# Substitutions in a nanobody modelled against a Nitrobacteraceae glutathione peroxidase

The starting design was a 120-residue nanobody (VHH) set against strands and loops of a Nitrobacteraceae glutathione peroxidase, whose sequence here may represent a single domain.

Target sequence: MTETIENPPLPDRLSVDPRSPYYNEAVLQRDVGIRFKGAEKSNVEEYCVSEGWVRVPAGAAKDRHGNPLLIKLSGEVEPYYRD

Starting design: DVQLVESGGGLVQPGGSLRLSCAASGDTSSIDATGWYRQAPGKQRELVATISDSGDTAYADSVKGRFTISRDNAKNTVYLQMNSLRPEDTAVYYCNAMVFVGGSDDVNYWGQGTLVTVSS

Structure prediction before any mutation:
Amino acid sequence: MTETIENPPLPDRLSVDPRSPYYNEAVLQRDVGIRFKGAEKSNVEEYCVSEGWVRVPAGAAKDRHGNPLLIKLSGEVEPYYRD
Amino acid sequence: DVQLVESGGGLVQPGGSLRLSCAASGDTSSIDATGWYRQAPGKQRELVATISDSGDTAYADSVKGRFTISRDNAKNTVYLQMNSLRPEDTAVYYCNAMVFVGGSDDVNYWGQGTLVTVSS
């Protein structure tokens, strides 16, 4: 049984990729937002607060499995729950 | 604003090498990633390689193992080393700088392009 409180603590690192060790379905079922360098950033595939980066699609490029090619952008990261 | 100037294009035989340069000027400290795109006649522009401010890289599958992107921070210049060139690499190569400014989309700046022709 998963805990049903309002929002679990946001982890230091979180990925939307179910194959990542940083995937967390309980957190991802909430409406998670990312501020990067002090402003809202969309299309974030993974973040890490302690290391200070977000991983985002590199344009429209895809790998051979249809997954977006990703690149890390360095900067201050603040995840939050949207209302 | 950011201005980008490409150089290094030219005519080369299959199997040859070229090095492209992209010199950035203006507000270069705001750049989050710099990359190379290419457009062959009648085709859409496609990503070739990109390098982030932290040095993380990504490559299109078609160029992995043959092309290397690198950056010289002292010169505000990004390079694309192209080895083992093939006729299908023939295209106009464009430098791109991506700047995160907040909101729904990043801001992208483009150079005018440099032609690479691979032909015997």

Numbering is sequential along each chain, not by antibody convention. In the binder's CDR2, T50, S52 and D56 lay against target I71, with S52 and D56 hydrogen-bonding to the backbone of target K72, and S54 to target S74. In CDR3, M98 touched target L73, and F100 rested on target F36, A39 and K41. Binder D32 and D106 formed salt bridges with target K37 and K41, respectively, while framework L47 met target A58 and A61. All structures and binding outcomes were predicted, not measured.

## 1. Y59F

Y59F was predicted to be harmless but no improvement, so the starting design was retained. Both rings only grazed target L69, suggesting that the hydroxyl contributed little.

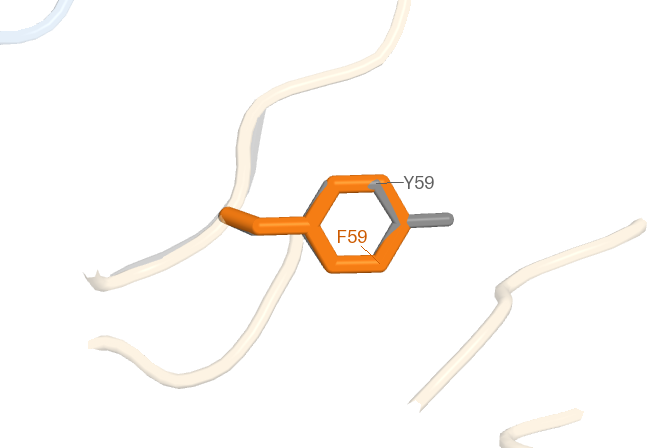
Y59F, with the old side chain gray and the new orange; target residues, otherwise blue, are too distant to appear. Only one of the repeated predictions is pictured each time, with dashes for its possible hydrogen bonds; a bond that most other predictions lack is treated as absent in the text.

## 2. F100L and D106Y

Together, F100L and D106Y were predicted to diminish binding sharply and were dropped. No reliable pose emerged. The variant lacked both the aromatic ring beside target F36 and the charge paired with target K41, and either loss could have been responsible.

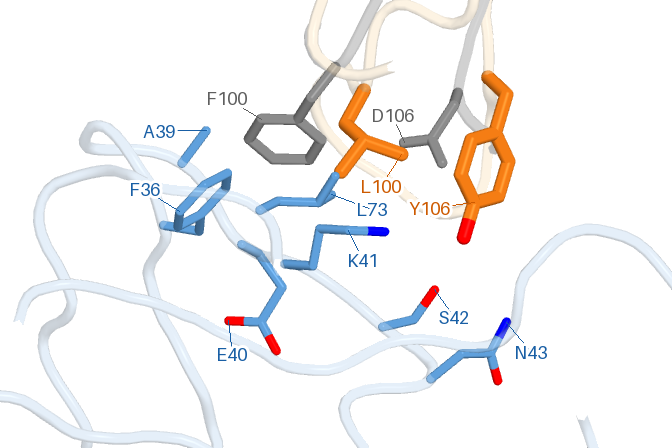
F100L and D106Y laid onto the earlier pose, near target F36, A39 and K41.

## 3. D53N

D53N was expected to enhance affinity and became the best design so far. Aspartate had lacked a stable partner, whereas asparagine touched target S74 and hydrogen-bonded to its backbone, plausibly because an amide can donate a hydrogen bond and a carboxylate cannot. Binder S54 switched its bond from target S74 to the K72 backbone, and binder L47 lost contact with target A58.

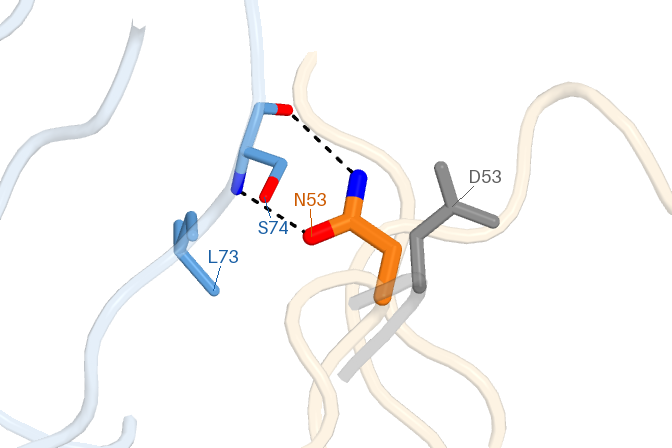
D53N beside target L73 and S74.

## 4. D56H and G102R

Combining D56H with G102R was expected to reduce affinity greatly, and neither was kept. The binder could not be placed with confidence. Histidine may have disrupted the fit against target I71 and K72, or arginine may have crowded the loop where glycine had skimmed target A39.

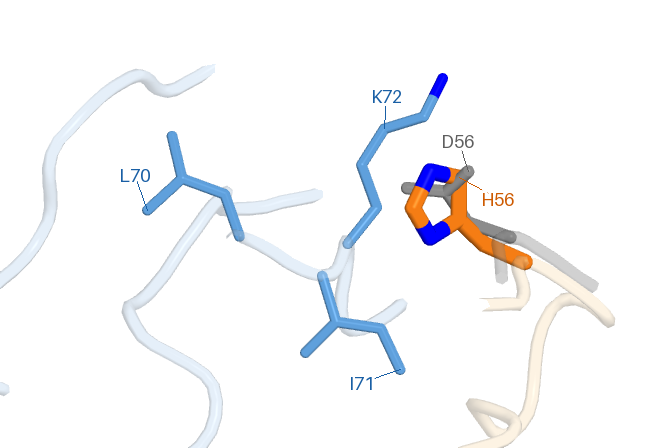
D56H beside target L70, I71 and K72.

## 5. T28I and N108Y

T28I with N108Y left predicted binding essentially unchanged and was not carried forward. Neither position engaged the target consistently before or after, which probably explains the tolerance.

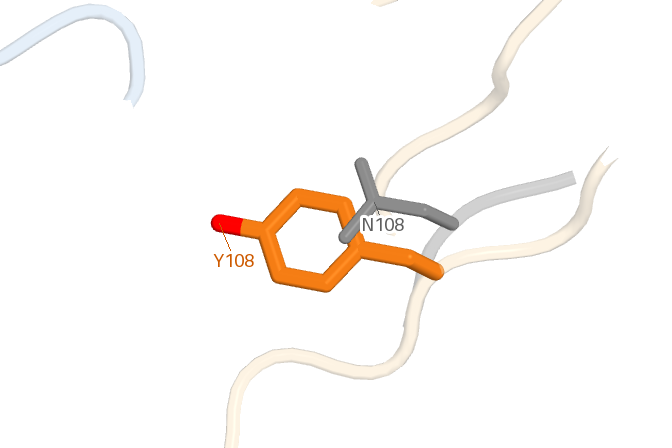
N108Y, with no target residue close enough to draw.

## 6. T50H

T50H was predicted to be very harmful and was discarded. Threonine had rested on target I71, but histidine met target A58 instead. The larger ring presumably could not occupy threonine's place against the strand.

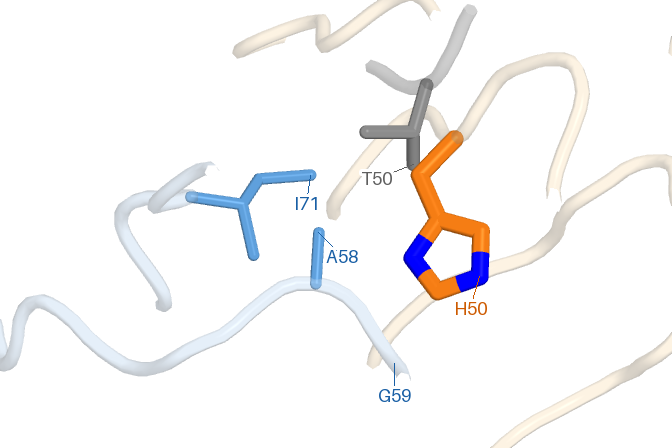
T50H near target A58, G59 and I71.

## 7. D56Y and F100Y

The variant carrying D56Y and F100Y was predicted to diminish binding severely and was set aside. It had no dependable pose. Both substitutions added bulk at existing contacts, beside target K72 and F36 respectively, so neither could be blamed alone.

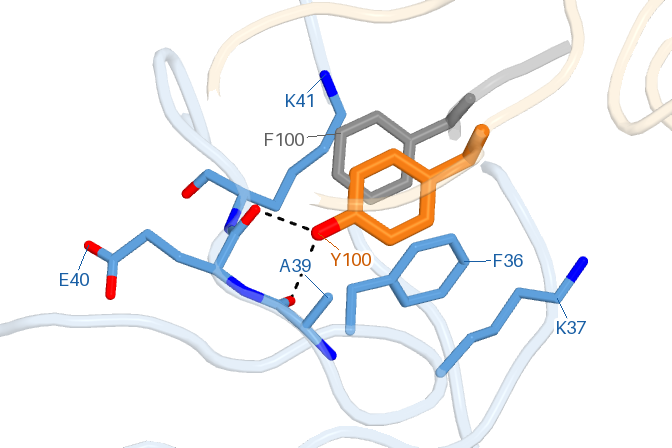
F100Y near target F36, A39 and K41.

## 8. F100M

On its own, F100M was expected to reduce affinity substantially, so phenylalanine stayed. Methionine still reached target F36 and K41 but lost target A39. A broad, rigid ring appeared to cover this patch better than a flexible chain.

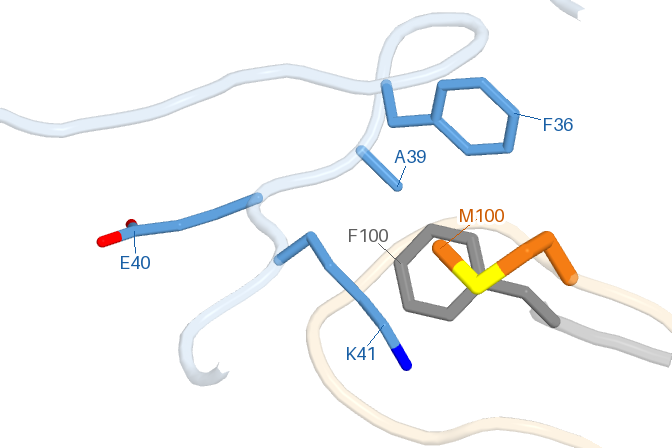
F100M beside target F36, A39, E40 and K41.

## 9. S52A and M98R

S52A and M98R together were predicted to boost binding, and both were carried forward. Alanine stayed against target I71 while giving up serine's bond to the target K72 backbone. Arginine traded methionine's contact with target L73 for a hydrogen bond to the target P57 backbone, and binder D32 now touched target L73. These gains may have outweighed the lost bond and arginine's proximity to the positive target K41, although neither substitution was tested alone.

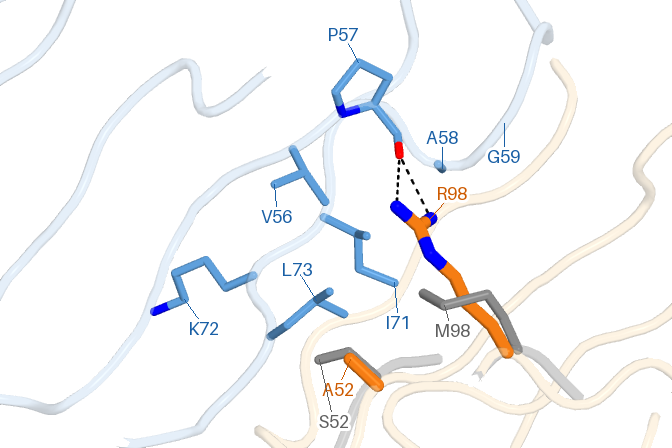
S52A and M98R near target P57, I71, K72 and L73.

## 10. N53D and G103S

N53D with G103S was predicted to be harmful and was rejected. Aspartate lost the bond to the target S74 backbone, consistent with variant 3. Serine, like glycine, only brushed target E40, and a new backbone hydrogen bond from binder S104 to target S42 apparently did not compensate.

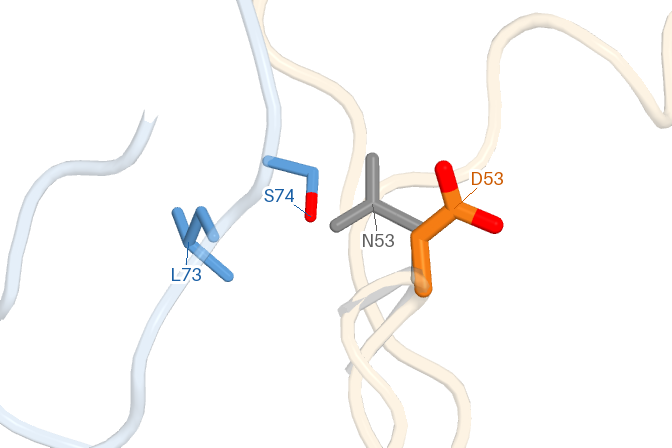
N53D beside target L73 and S74.

## 11. D56I

D56I alone was expected to reduce affinity drastically and was not kept. No convincing pose remained. Aspartate had lain against target I71 and K72 and bonded to the latter's backbone, suggesting that this site needed a polar group that branched, nonpolar isoleucine could not supply.

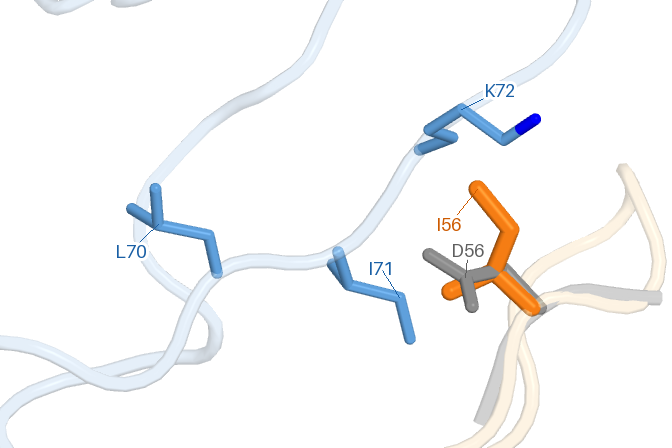
D56I laid onto the earlier pose, beside target L70, I71 and K72.

## 12. I51H and R98K

Pairing I51H with R98K was predicted to diminish binding, leaving the best design so far unchanged. Binder position 51 remained marginal to target I71. Lysine kept the charge but lost the bond to the target P57 backbone, hinting that arginine's reach and multiple donors mattered. Histidine may also have contributed.

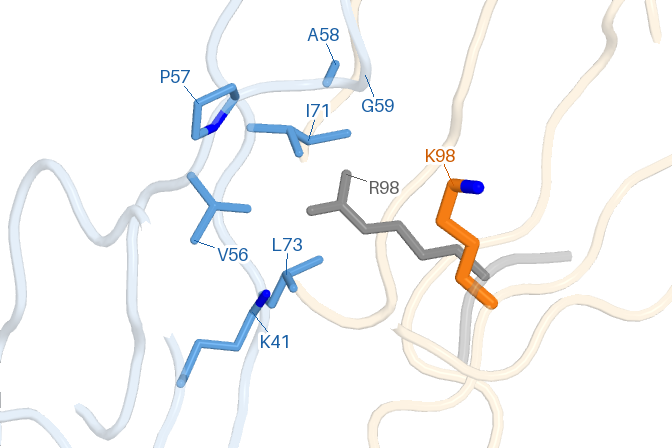
R98K near target K41, P57 and A58.

## 13. N53Y and G102V

N53Y plus G102V was predicted to be strongly harmful and was dropped. Tyrosine lost asparagine's hold on target S74, while valine only skimmed target A39. Binder F100 exchanged target K41 for K37, and binder D105 gained bonds to target S42. Either the lost amide or a rearranged CDR3 could explain the decline.

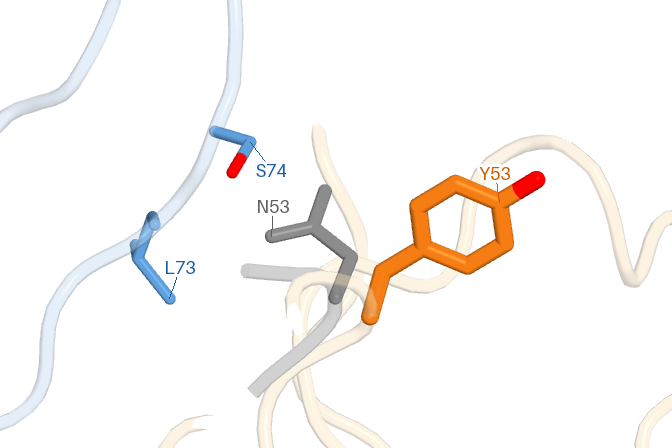
N53Y beside target L73 and S74.

## 14. D32N and A52W

D32N and A52W were jointly expected to reduce affinity steeply, and both were discarded. The binder's placement became uncertain. Asparagine removed the charge that had paired with target K37, and tryptophan was probably too large for alanine's place against target I71.

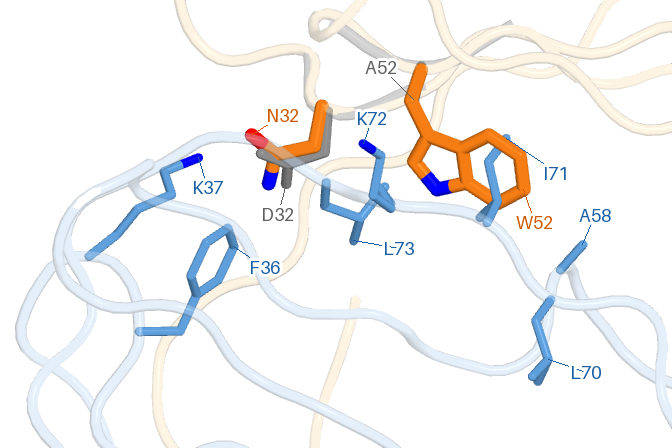
D32N and A52W laid onto the earlier pose, near target K37, I71 and L73.

## 15. D56E and R98W

D56E with R98W was predicted to diminish binding greatly and was not retained. Glutamate preserved aspartate's contacts and added a salt bridge to target R55, while binder D61 and F100 gained contacts with target R64 and E40, respectively. Tryptophan lay against target V56 without arginine's bond to the target P57 backbone. That loss may have mattered, but the contacts did not readily explain so large a decline.

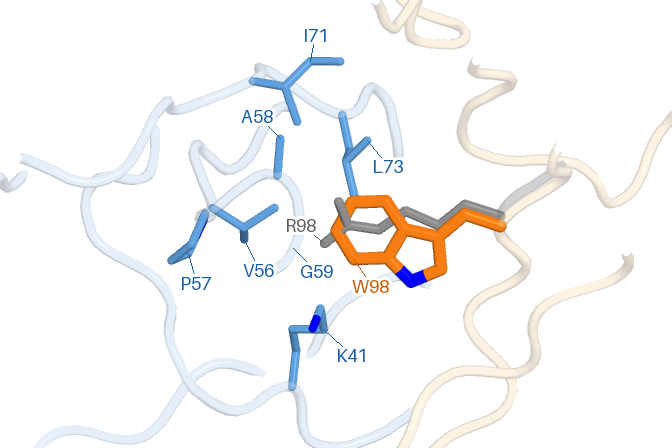
R98W near target V56, P57 and A58.

## 16. Y59V and F100W

Y59V and F100W together were predicted to be helpful, giving a new best design so far. Valine, like tyrosine, scarcely reached target L69. Tryptophan kept phenylalanine's contacts, extended to target E40 and hydrogen-bonded to the backbones of target F36 and A39. Its larger ring and indole NH made it the likelier contributor, though it was not tested alone. Binder S30 and R98 gained hydrogen bonds with target K37 and A58, respectively, while binder T50 left target I71.

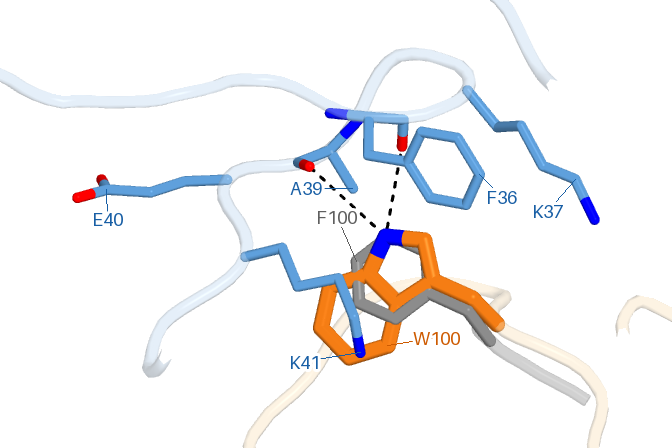
F100W beside target F36, A39, E40 and K41.

## 17. S54D and W100F

S54D with W100F was expected to reduce affinity and was rejected. Phenylalanine covered the same residues as tryptophan without its backbone bonds, supporting a role for them. However, aspartate also bonded to target S74 in place of serine's partner, target K72, and binder N53 lost its hold on target S74. Binder A58 newly touched target L69.

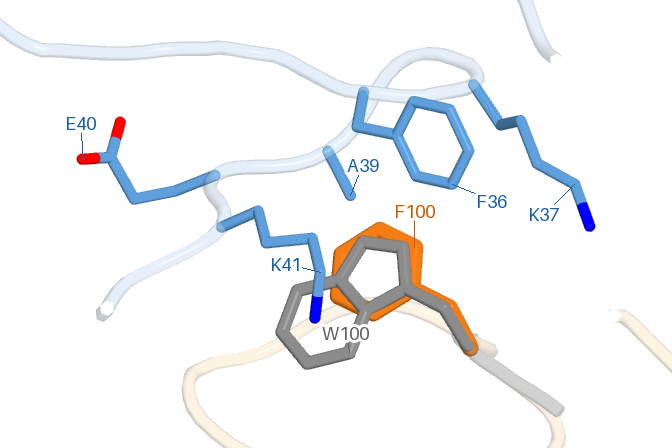
W100F beside target F36, A39, E40 and K41.

## 18. G103F

G103F was predicted to diminish binding, so glycine stayed. Glycine had brushed target E40, whereas phenylalanine found no lasting partner. Although binder A58 gained contacts with target L69 and I71, binder R98 and W100 lost their bonds to the backbones of target A58 and A39, respectively. Glycine may have allowed the loop shape that supported those bonds.

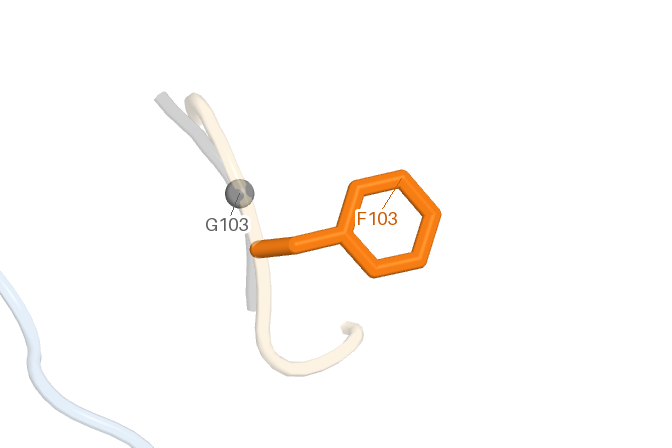
G103F, with no target residue close enough to draw.

## The resulting design and the target's preferences

Variant 16 was the best overall. It carried S52A, D53N, Y59V, M98R and F100W, had a confidently modelled interface, and was predicted to bind far better than the starting design.

Final design: DVQLVESGGGLVQPGGSLRLSCAASGDTSSIDATGWYRQAPGKQRELVATIANSGDTAVADSVKGRFTISRDNAKNTVYLQMNSLRPEDTAVYYCNARVWVGGSDDVNYWGQGTLVTVSS

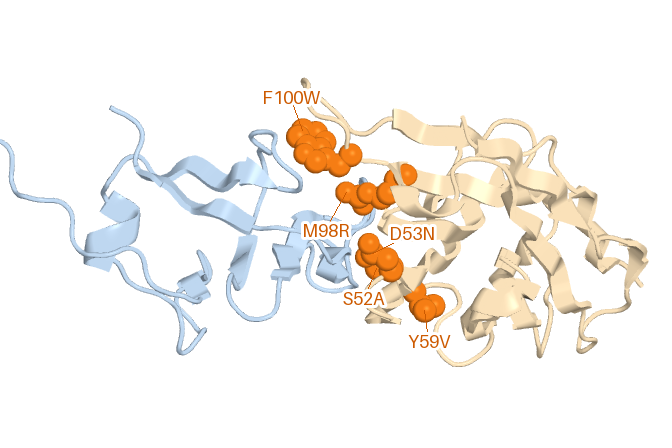
The final complex, with the target pale blue, the binder pale orange and side chains differing from the start as orange spheres.

The predictions favored binders that combined close packing with hydrogen bonds to the target's backbone. In CDR3, this meant a large aromatic donor, W100, over target F36 and A39 to K41, and a long donor, R98, reaching target P57 and A58. In CDR2, it meant small A52 against target I71, the N53 amide at target S74, and compact, polar S54 and D56 along target K72. Acidic binder D32 and D106 paired with target K37 and K41, although neither was tested alone, and framework L47 and D61 met the target loop from A58 to R64.

The predictions disfavored histidine at binder position 50, aspartate at 53, isoleucine at 56, methionine at 100 and phenylalanine at 103. Less directly, paired substitutions argued against bulky rings at 52, 53 and 56, lysine or tryptophan at 98, and removal of either salt bridge.